Recognizing an acyl carrier protein with an antibody Fv

This site on a bacterial acyl carrier protein sets two chemical tasks side by side. Exposed methionines and branched hydrocarbon side chains offer a surface to bury, while nearby carboxylates and backbone groups need polar partners if they are to give up their water.

The target sequence is: MTLQDVLKEAFNMKDSEYTDAQSLMQLEDWDSMNHMVFITQLEEVFGVELSGDEIISLETIGDVKKLLDRKGKTEKI

The starting Fv is: VH: QVQLKQSGPGLVQPSQSLSITCTVSGFSDSIYFMHWVRQSPGKGLEWLGVIFDSVFFFYNTPFTSRLSINKDNSKSQVFFKMNSLQSNDTAIYYCARLSFGSKSLRMYWGQGTLVTVSA VL: DILLTQSPVILSVSPGERVSFSCRASQSHKRNLHWYQQRTNGSPRLLIKYASERESGIPSRFSGSGSGTDFTLSINSVESEDIADYYCQQDGLFPATFGAGTKLELK

Predicted structure:
């Protein structure tokens, strides 16, 4: 699964919404519960663990990409 | 048949702790949120918190210092604990499950546990 | 926190009348506004989810509408079994919150 696939599954994201500037909270199906599910799926798919501070830092799709890049997980982005 | 069954004491002495176990049966879906809600005549319905797993949970601000919610996946049980009860904590306490599946946006409620904090 | 204000506190009606329940949110949130019915001695029962979607098994006389900050539950012809308390609830942004409720009673 790619990051785009994870975002589609968690938030019902459209292909046109897959941009670095896209706010996660502005996606149609985003809510507090779906966000928790998204983080769990992100950790599983990319084989990472996120701290509370790292989770809070994720406001946009670009933030997610930067975090994954910092953890060396660029191949599925 | 999805069922949520609550157990725990009905009468609690002041300053003691409340423990309620919510047992889930009839479910094949392993991914769910367990919400906790209480209801009292003076305050109506109050959302207390939610647990998804050991990392992802949220307690409502007035309760953060005395609330603990834990989940035992092997037993399909969720444990609610609240410390330092006083008379204004007298209420009916509910667990409520929200399933997360592509087709399962349903909310199931436990039967409620009446908790009375004696004077 | 998102405050939900329900009005009126009490609705008194005769069977067969149309009634509407109001829920107003302190700020706009997603469509995560839900309506519950609670009969005396019962647990809350979900009627309408996501502002307008009837839960399975809920009679068609119940409907929900609204968006943004203003939401309405309607019963187009009240029946005696509809006598209950009605609550709105949001769970789009934690902490989840409930309105104070509206009591539906017979004249």
């Amino acid at each position: 699964m790619t990051l785009q696939d994870v975002l589609k599954e968690a938030f019902n994201m459209k292909d046109s919404e897959y941009t670095d500037a896209q706010s996660l909270m502005q996606l149609e199906d985003w809510d507090s519960m779906n966000h928790m599910v998204f983080i769990t799926q992100l950790e599983e798919v990319f084989g990472v663990e996120l701290s509370g501070d790292e989770i809070i830092s994720l406001e946009t799709i670009g933030d997610v990409k930067k975090l994954l890049d910092r953890k060396g997980k660029t191949e599925k982005i | 048949q999805v069922q949520l069954k609550q157990s725990g004491p009905g009468l609690v002495q002041p300053s003691q702790s409340l423990s309620i176990t919510c047992t889930v049966s009839g479910f094949s879906d392993s991914i769910y949120f367990m919400h906790w809600v209480r209801q009292s005549p003076g305050k109506g319905l109050e959302w207390l918190g939610v647990i998804f797993d050991s990392v992802f949970f949220f307690y409502n601000t007035p309760f953060t210092s005395r609330l603990s919610i834990n989940k035992d996946n092997s037993k399909s049980q969720v444990f609610f604990k609240m410390n330092s009860l006083q008379s204004n904590d007298t209420a009916i306490y509910y667990c409520a499950r929200l399933s997360f599946g592509s087709k399962s946006l349903r909310m199931y409620w436990g039967q409620g546990t009446l908790v009375t904090v004696s004077a | 926190d998102i405050l939900l204000t329900q009005s009126p506190v009490i609705l008194s009606v005769s069977p067969g009348e149309r009634v509407s329940f109001s829920c107003r949110a302190s700020q706009s949130h997603k469509r995560n506004l839900h309506w519950y019915q609670q009969r005396t001695n019962g647990s809350p029962r979900l009627l309408i989810k996501y502002a307008s979607e009837r839960e399975s098994g809920i009679p068609s006389r119940f409907s929900g509408s609204g968006s943004g900050t203003d939401f309405t539950l309607s019963i187009n012809s009240v029946e005696s079994e509809d006598i209950a308390d009605y609550y709105c609830q949001q769970d789009g942004l934690f902490p989840a919150t409930f309105g104070a409720g509206t009591k539906l009673e017979l004249k």

The structures and effects described come from computational prediction and may not reflect real binding. Numbering runs sequentially along each chain. Antibody residues are marked VH or VL, and unmarked residues belong to the target.

At the start, VH F33, F52, F56, L98 and F100 cover a helical patch around M33, M36 and V37. The VL loops meet the stretch from M25 to M36, largely through polar contacts. Each mutant is compared with the parent sequence, meaning the best design so far.

If VH F57→Y and VL L93→P are tested together, the mutant should come out behind the parent sequence. In the parent, VH F57 in CDR-H2 only grazes M36, while VL L93 in CDR-L3 rests on W30. The mutant cannot be placed reliably. Proline may distort CDR-L3, but either swap could be responsible.

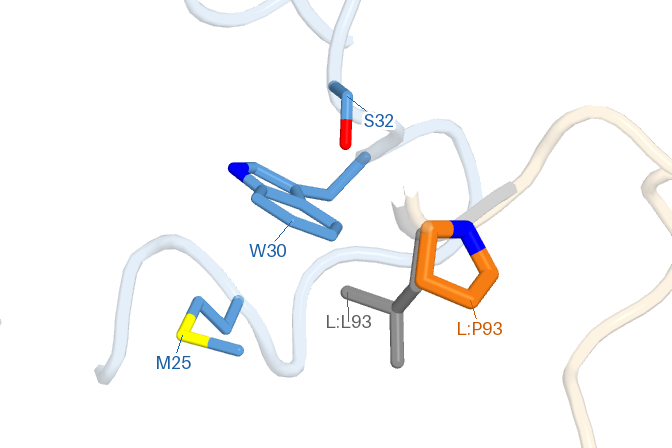
VL L93→P beside M25, W30 and S32, with the old side chain gray, the new one orange and target residues blue. Throughout, dashed lines are the polar contacts of just the one model drawn; some don't hold up in repeat predictions, and the text doesn't count them.

With VH K103→P, the prediction is weaker binding. This CDR-H3 lysine has no lasting contact with the target, and the mutant's pose is uncertain, so contacts do not explain the loss. Proline may restrict a loop whose other residues do touch the target.

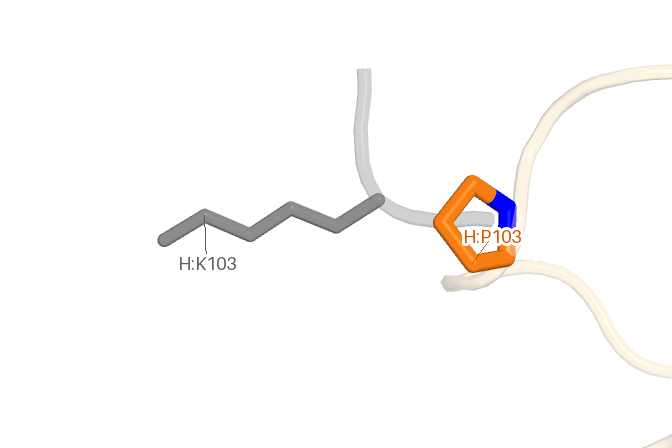
VH K103→P laid onto the parent's pose, with no target residue close enough to draw.

In the presence of VL F94→M, predicted binding appears diminished. The CDR-L3 phenylalanine lies against S32, M33 and M36, and its backbone hydrogen-bonds to S32. No dependable pose emerges with methionine, which suggests that a flexible chain is a poor substitute for the broad, rigid ring.

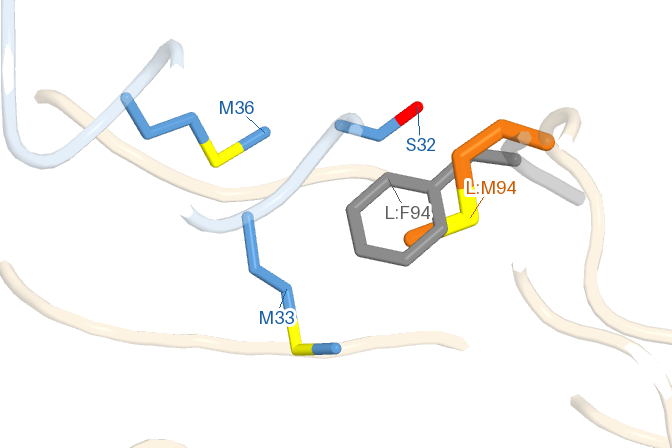
VL F94→M laid onto the parent's pose, near S32, M33 and M36.

For VL R31→K, the computed call is no difference. The CDR-L1 arginine forms a salt bridge with D29, whereas lysine keeps the charge but finds no regular partner. That bridge seems to contribute little, and the parent stays.

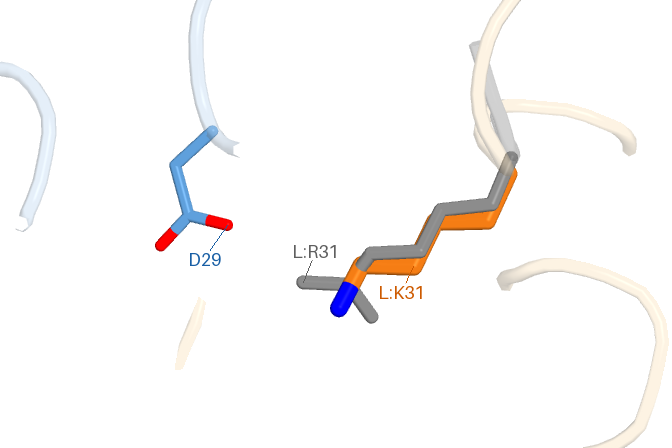
VL R31→K near D29.

The predicted effect of VH H35→W on binding is neutral. The CDR-H1 histidine only brushes M33. The tryptophan mutant has no trustworthy pose, so there is no evidence that the larger ring adds useful packing.

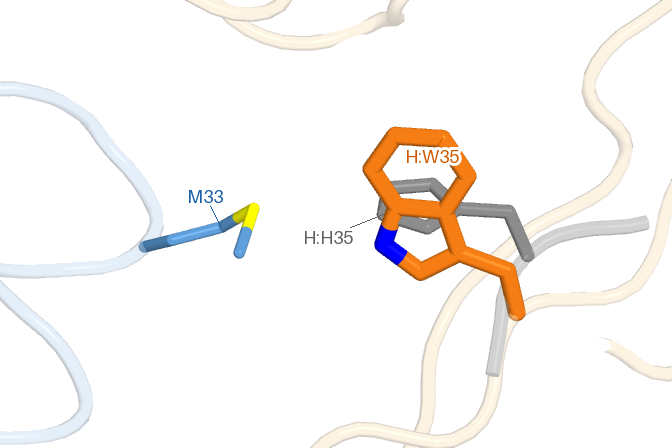
VH H35→W near M33.

If VH F100→M is tested, it should come out level with the parent sequence. The CDR-H3 ring leans on N34 and V37, and methionine holds no persistent contact in its place. This packing therefore appears dispensable.

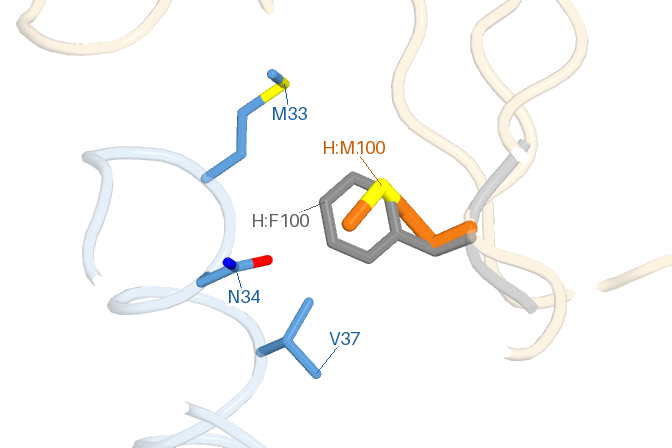
VH F100→M near M33, N34 and V37.

The VH F33→N mutant is expected to bind the target less well. The CDR-H1 phenylalanine covers M33 and V37, and with asparagine the pose is unresolved. A small polar amide is probably ill suited to these nonpolar side chains.

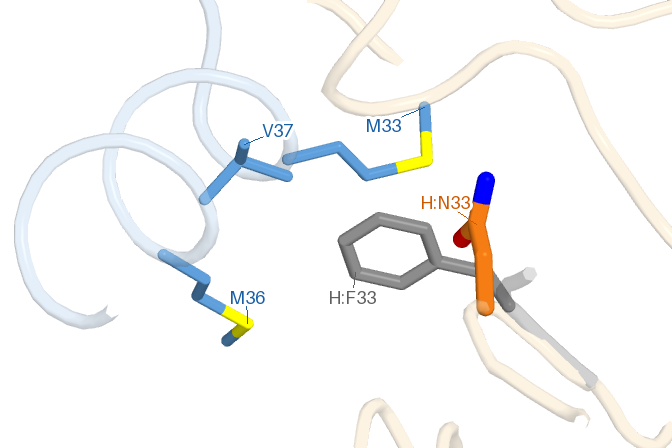
VH F33→N laid onto the parent's pose, near M33, M36 and V37.

With VH F33→L and VH L98→K together, modelled binding appears diminished. Both original residues touch M33, and the mutant has no reliable placement. Leucine offers less surface than phenylalanine, and lysine brings a charge to a nonpolar contact in CDR-H3. Either could be costly.

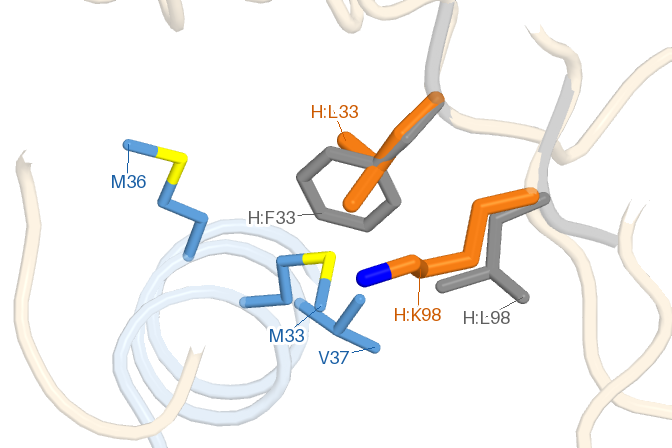
VH F33→L and VH L98→K laid onto the parent's pose, near M33, M36 and V37.

For VL N32→Y, the computed call is worse. This CDR-L1 asparagine hydrogen-bonds to D31. The mutant's pose is uncertain, but the much longer tyrosine probably cannot put its polar group where the compact amide sits.

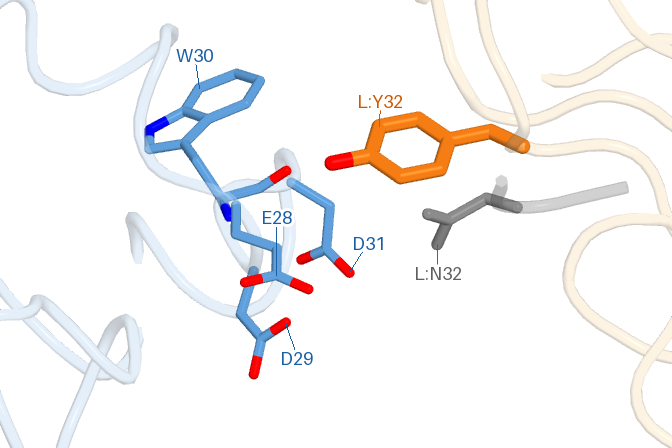
VL N32→Y laid onto the parent's pose, near E28, D29, W30 and D31.

The predicted effect of pairing VH F33→L with VH F100→L is negative. Both rings touch V37 in the parent, and the double mutant lacks a credible pose. Earlier results cast more suspicion on VH position 33, although neither leucine is tested alone. The starting design remains the parent.

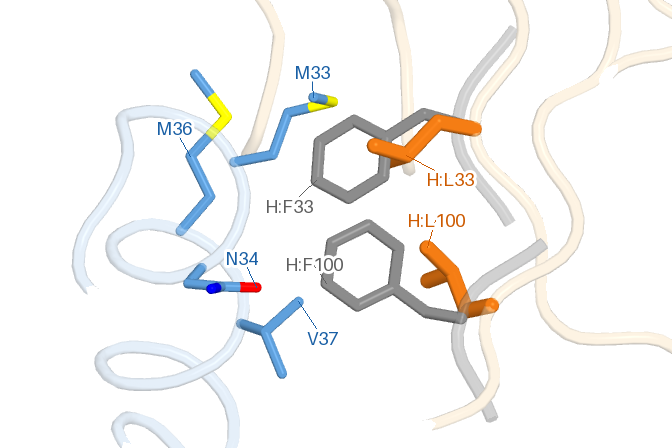
VH F33→L and VH F100→L laid onto the parent's pose, near M33, N34, M36 and V37.

If VH H35→V and VH V55→R are tested together, the mutant should come out far ahead of the parent sequence. VH V35 gives up the histidine's faint touch on M33. In CDR-H2, where valine made no stable contact, VH R55 forms a salt bridge with E43, hydrogen-bonds to the L50 backbone and lies against I55. VH I31 also gains contact with V37 as VH F33 loses it.

Arginine suits this border, since its hydrocarbon stem can cover nonpolar surface while its charged tip reaches oxygen atoms. It is the likelier source of the gain, though the swaps are not separated. Both carry forward into the new parent sequence.

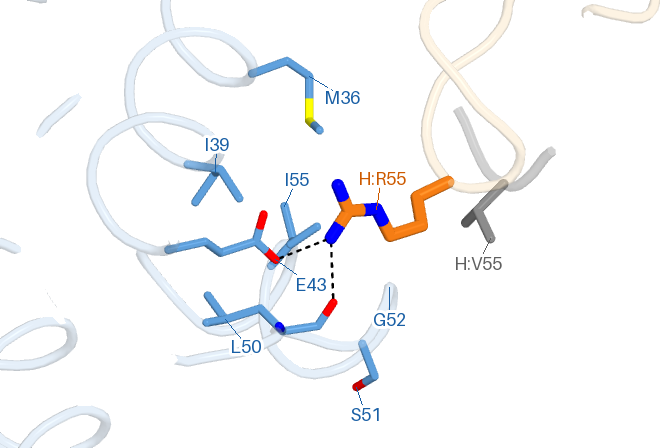
VH V55→R, with the old binder laid onto the new pose, near M36, I39, E43, L50 and I55.

The VL D91→S mutant is predicted to bind much more weakly. The CDR-L3 aspartate sits against M33, and with serine no convincing pose is found. That modest contact hardly explains so large a loss, so the aspartate may also help organize the binding loops.

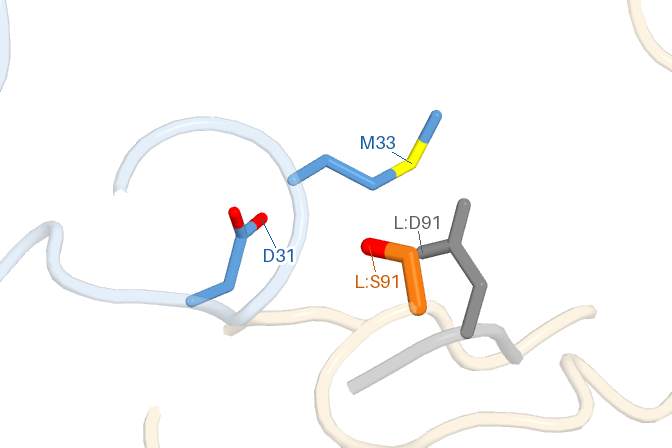
VL D91→S near D31 and M33.

In the presence of VH I31→R, computed binding appears diminished. The CDR-H1 residue trades packing on V37 and T40 for a salt bridge with E44, and the pose shifts. VH F100 reaches T40 and VL G92 hydrogen-bonds to S32, but VH F56 leaves S32 and M33, and VL R31 loses D29. The new ion pair apparently does not repay the lost packing.

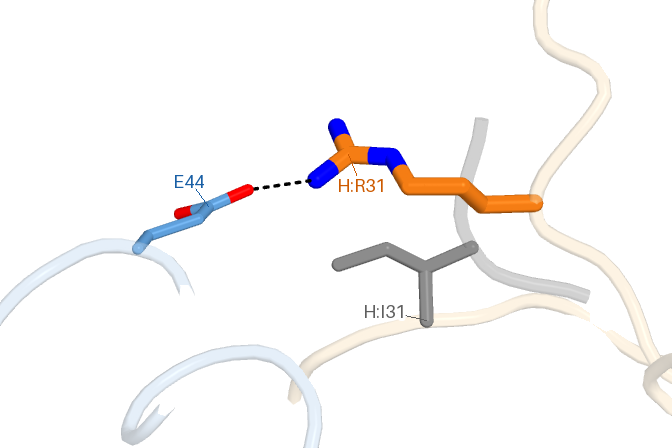
VH I31→R, with the old binder laid onto the new pose, near E44.

For VH F33→Y, the computed call is far worse. Tyrosine keeps the ring's current contacts with M33 and M36 and adds hydrogen bonding to the backbone of S32 and M33, yet VH F56 loses its hold on those same residues. The hydroxyl may be costly to bury, or may displace the neighboring ring. Even this close relative seems unable to replace phenylalanine.

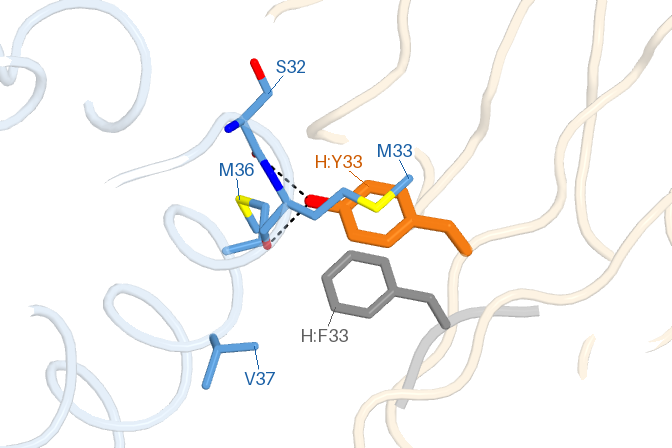
VH F33→Y near S32, M33, M36 and V37.

The predicted effect of VH F52→M with VL N32→G is strongly negative. In CDR-H2, methionine keeps the ring's contact with M36 and adds V37, while the VL glycine forfeits the hydrogen bond to D31. The pose shifts: VH F33 gains V37 and VH F56 gains I39 and I55, but VH I31 leaves V37 and T40, and VH R55 leaves I55. Losing the amide is a plausible cause, as with VL N32→Y, but the methionine may share the blame.

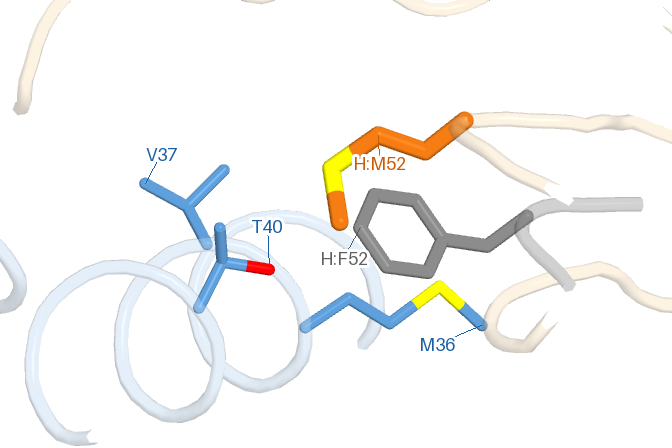
VH F52→M near M36, V37 and T40.

If VL G92→Y is tested, it should come out ahead of the parent sequence. This CDR-L3 glycine has no consistent contact in the current parent. Tyrosine lies against W30 and D31, and its backbone restores the hydrogen bonding to S32 that glycine made at the start. The ring probably helps by covering unused surface and steadying the loop. As the pose adjusts, VH F52 moves from M36 to T40, VH F33 gains V37 and VH F56 gains I39, while VH I31 releases T40 and VH R55 releases I55. The swap is kept.

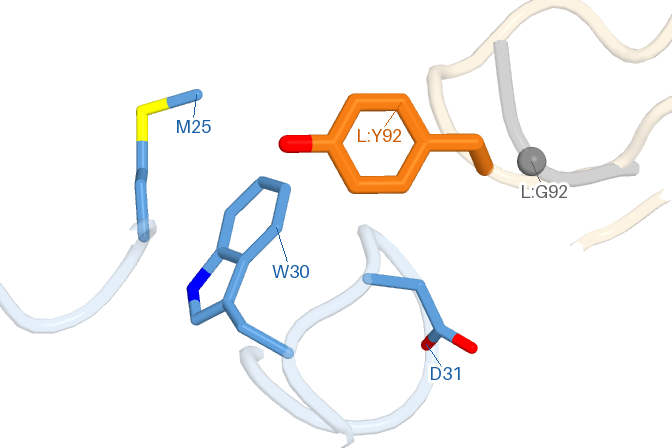
VL G92→Y near M25, W30 and D31.

The best design overall carries VH H35→V, VH V55→R and VL G92→Y. It is predicted to bind far better than the starting Fv, with moderate confidence in the modelled interface.

Its sequence is: VH: QVQLKQSGPGLVQPSQSLSITCTVSGFSDSIYFMVWVRQSPGKGLEWLGVIFDSRFFFYNTPFTSRLSINKDNSKSQVFFKMNSLQSNDTAIYYCARLSFGSKSLRMYWGQGTLVTVSA VL: DILLTQSPVILSVSPGERVSFSCRASQSHKRNLHWYQQRTNGSPRLLIKYASERESGIPSRFSGSGSGTDFTLSINSVESEDIADYYCQQDYLFPATFGAGTKLELK

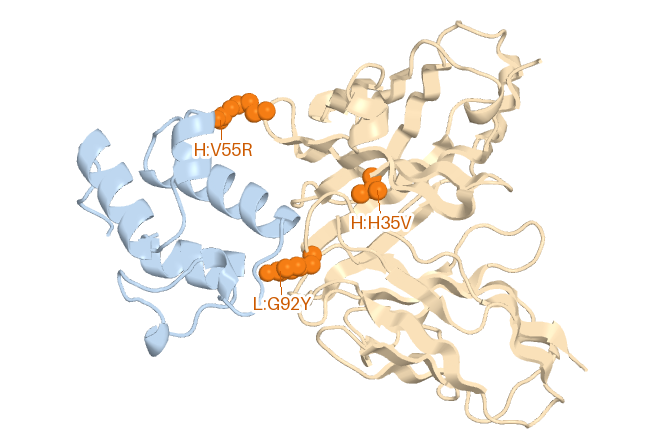
The whole final complex, with the target pale blue, the binder pale orange and side chains that differ from the start as orange spheres.

The predictions favor a nonpolar cover over M33, M36 and V37, with phenylalanine at VH 33 and VL 94. VH L98 adds to this cover, and VH F52 and F56 extend it toward T40, I39 and I55, though none of these is tested alone. At the acidic border, the favored design places a long cation at VH 55, reaching E43 and the L50 backbone, with valine at VH 35.

On the other side, the predictions favor an aromatic ring at VL 92 against W30 and D31, CDR-L3 backbone hydrogen bonds to S32, a compact amide at VL 32 facing D31, and aspartate retained at VL 91. VL K30 supplies hydrogen bonds to the backbone of M25, L27 and W30, while VL 31 and VH 100 appear more forgiving. The changes to avoid are polar groups at VH 33, proline at VH 103 and possibly VL 93, and salt bridges gained at the expense of packing on the helix.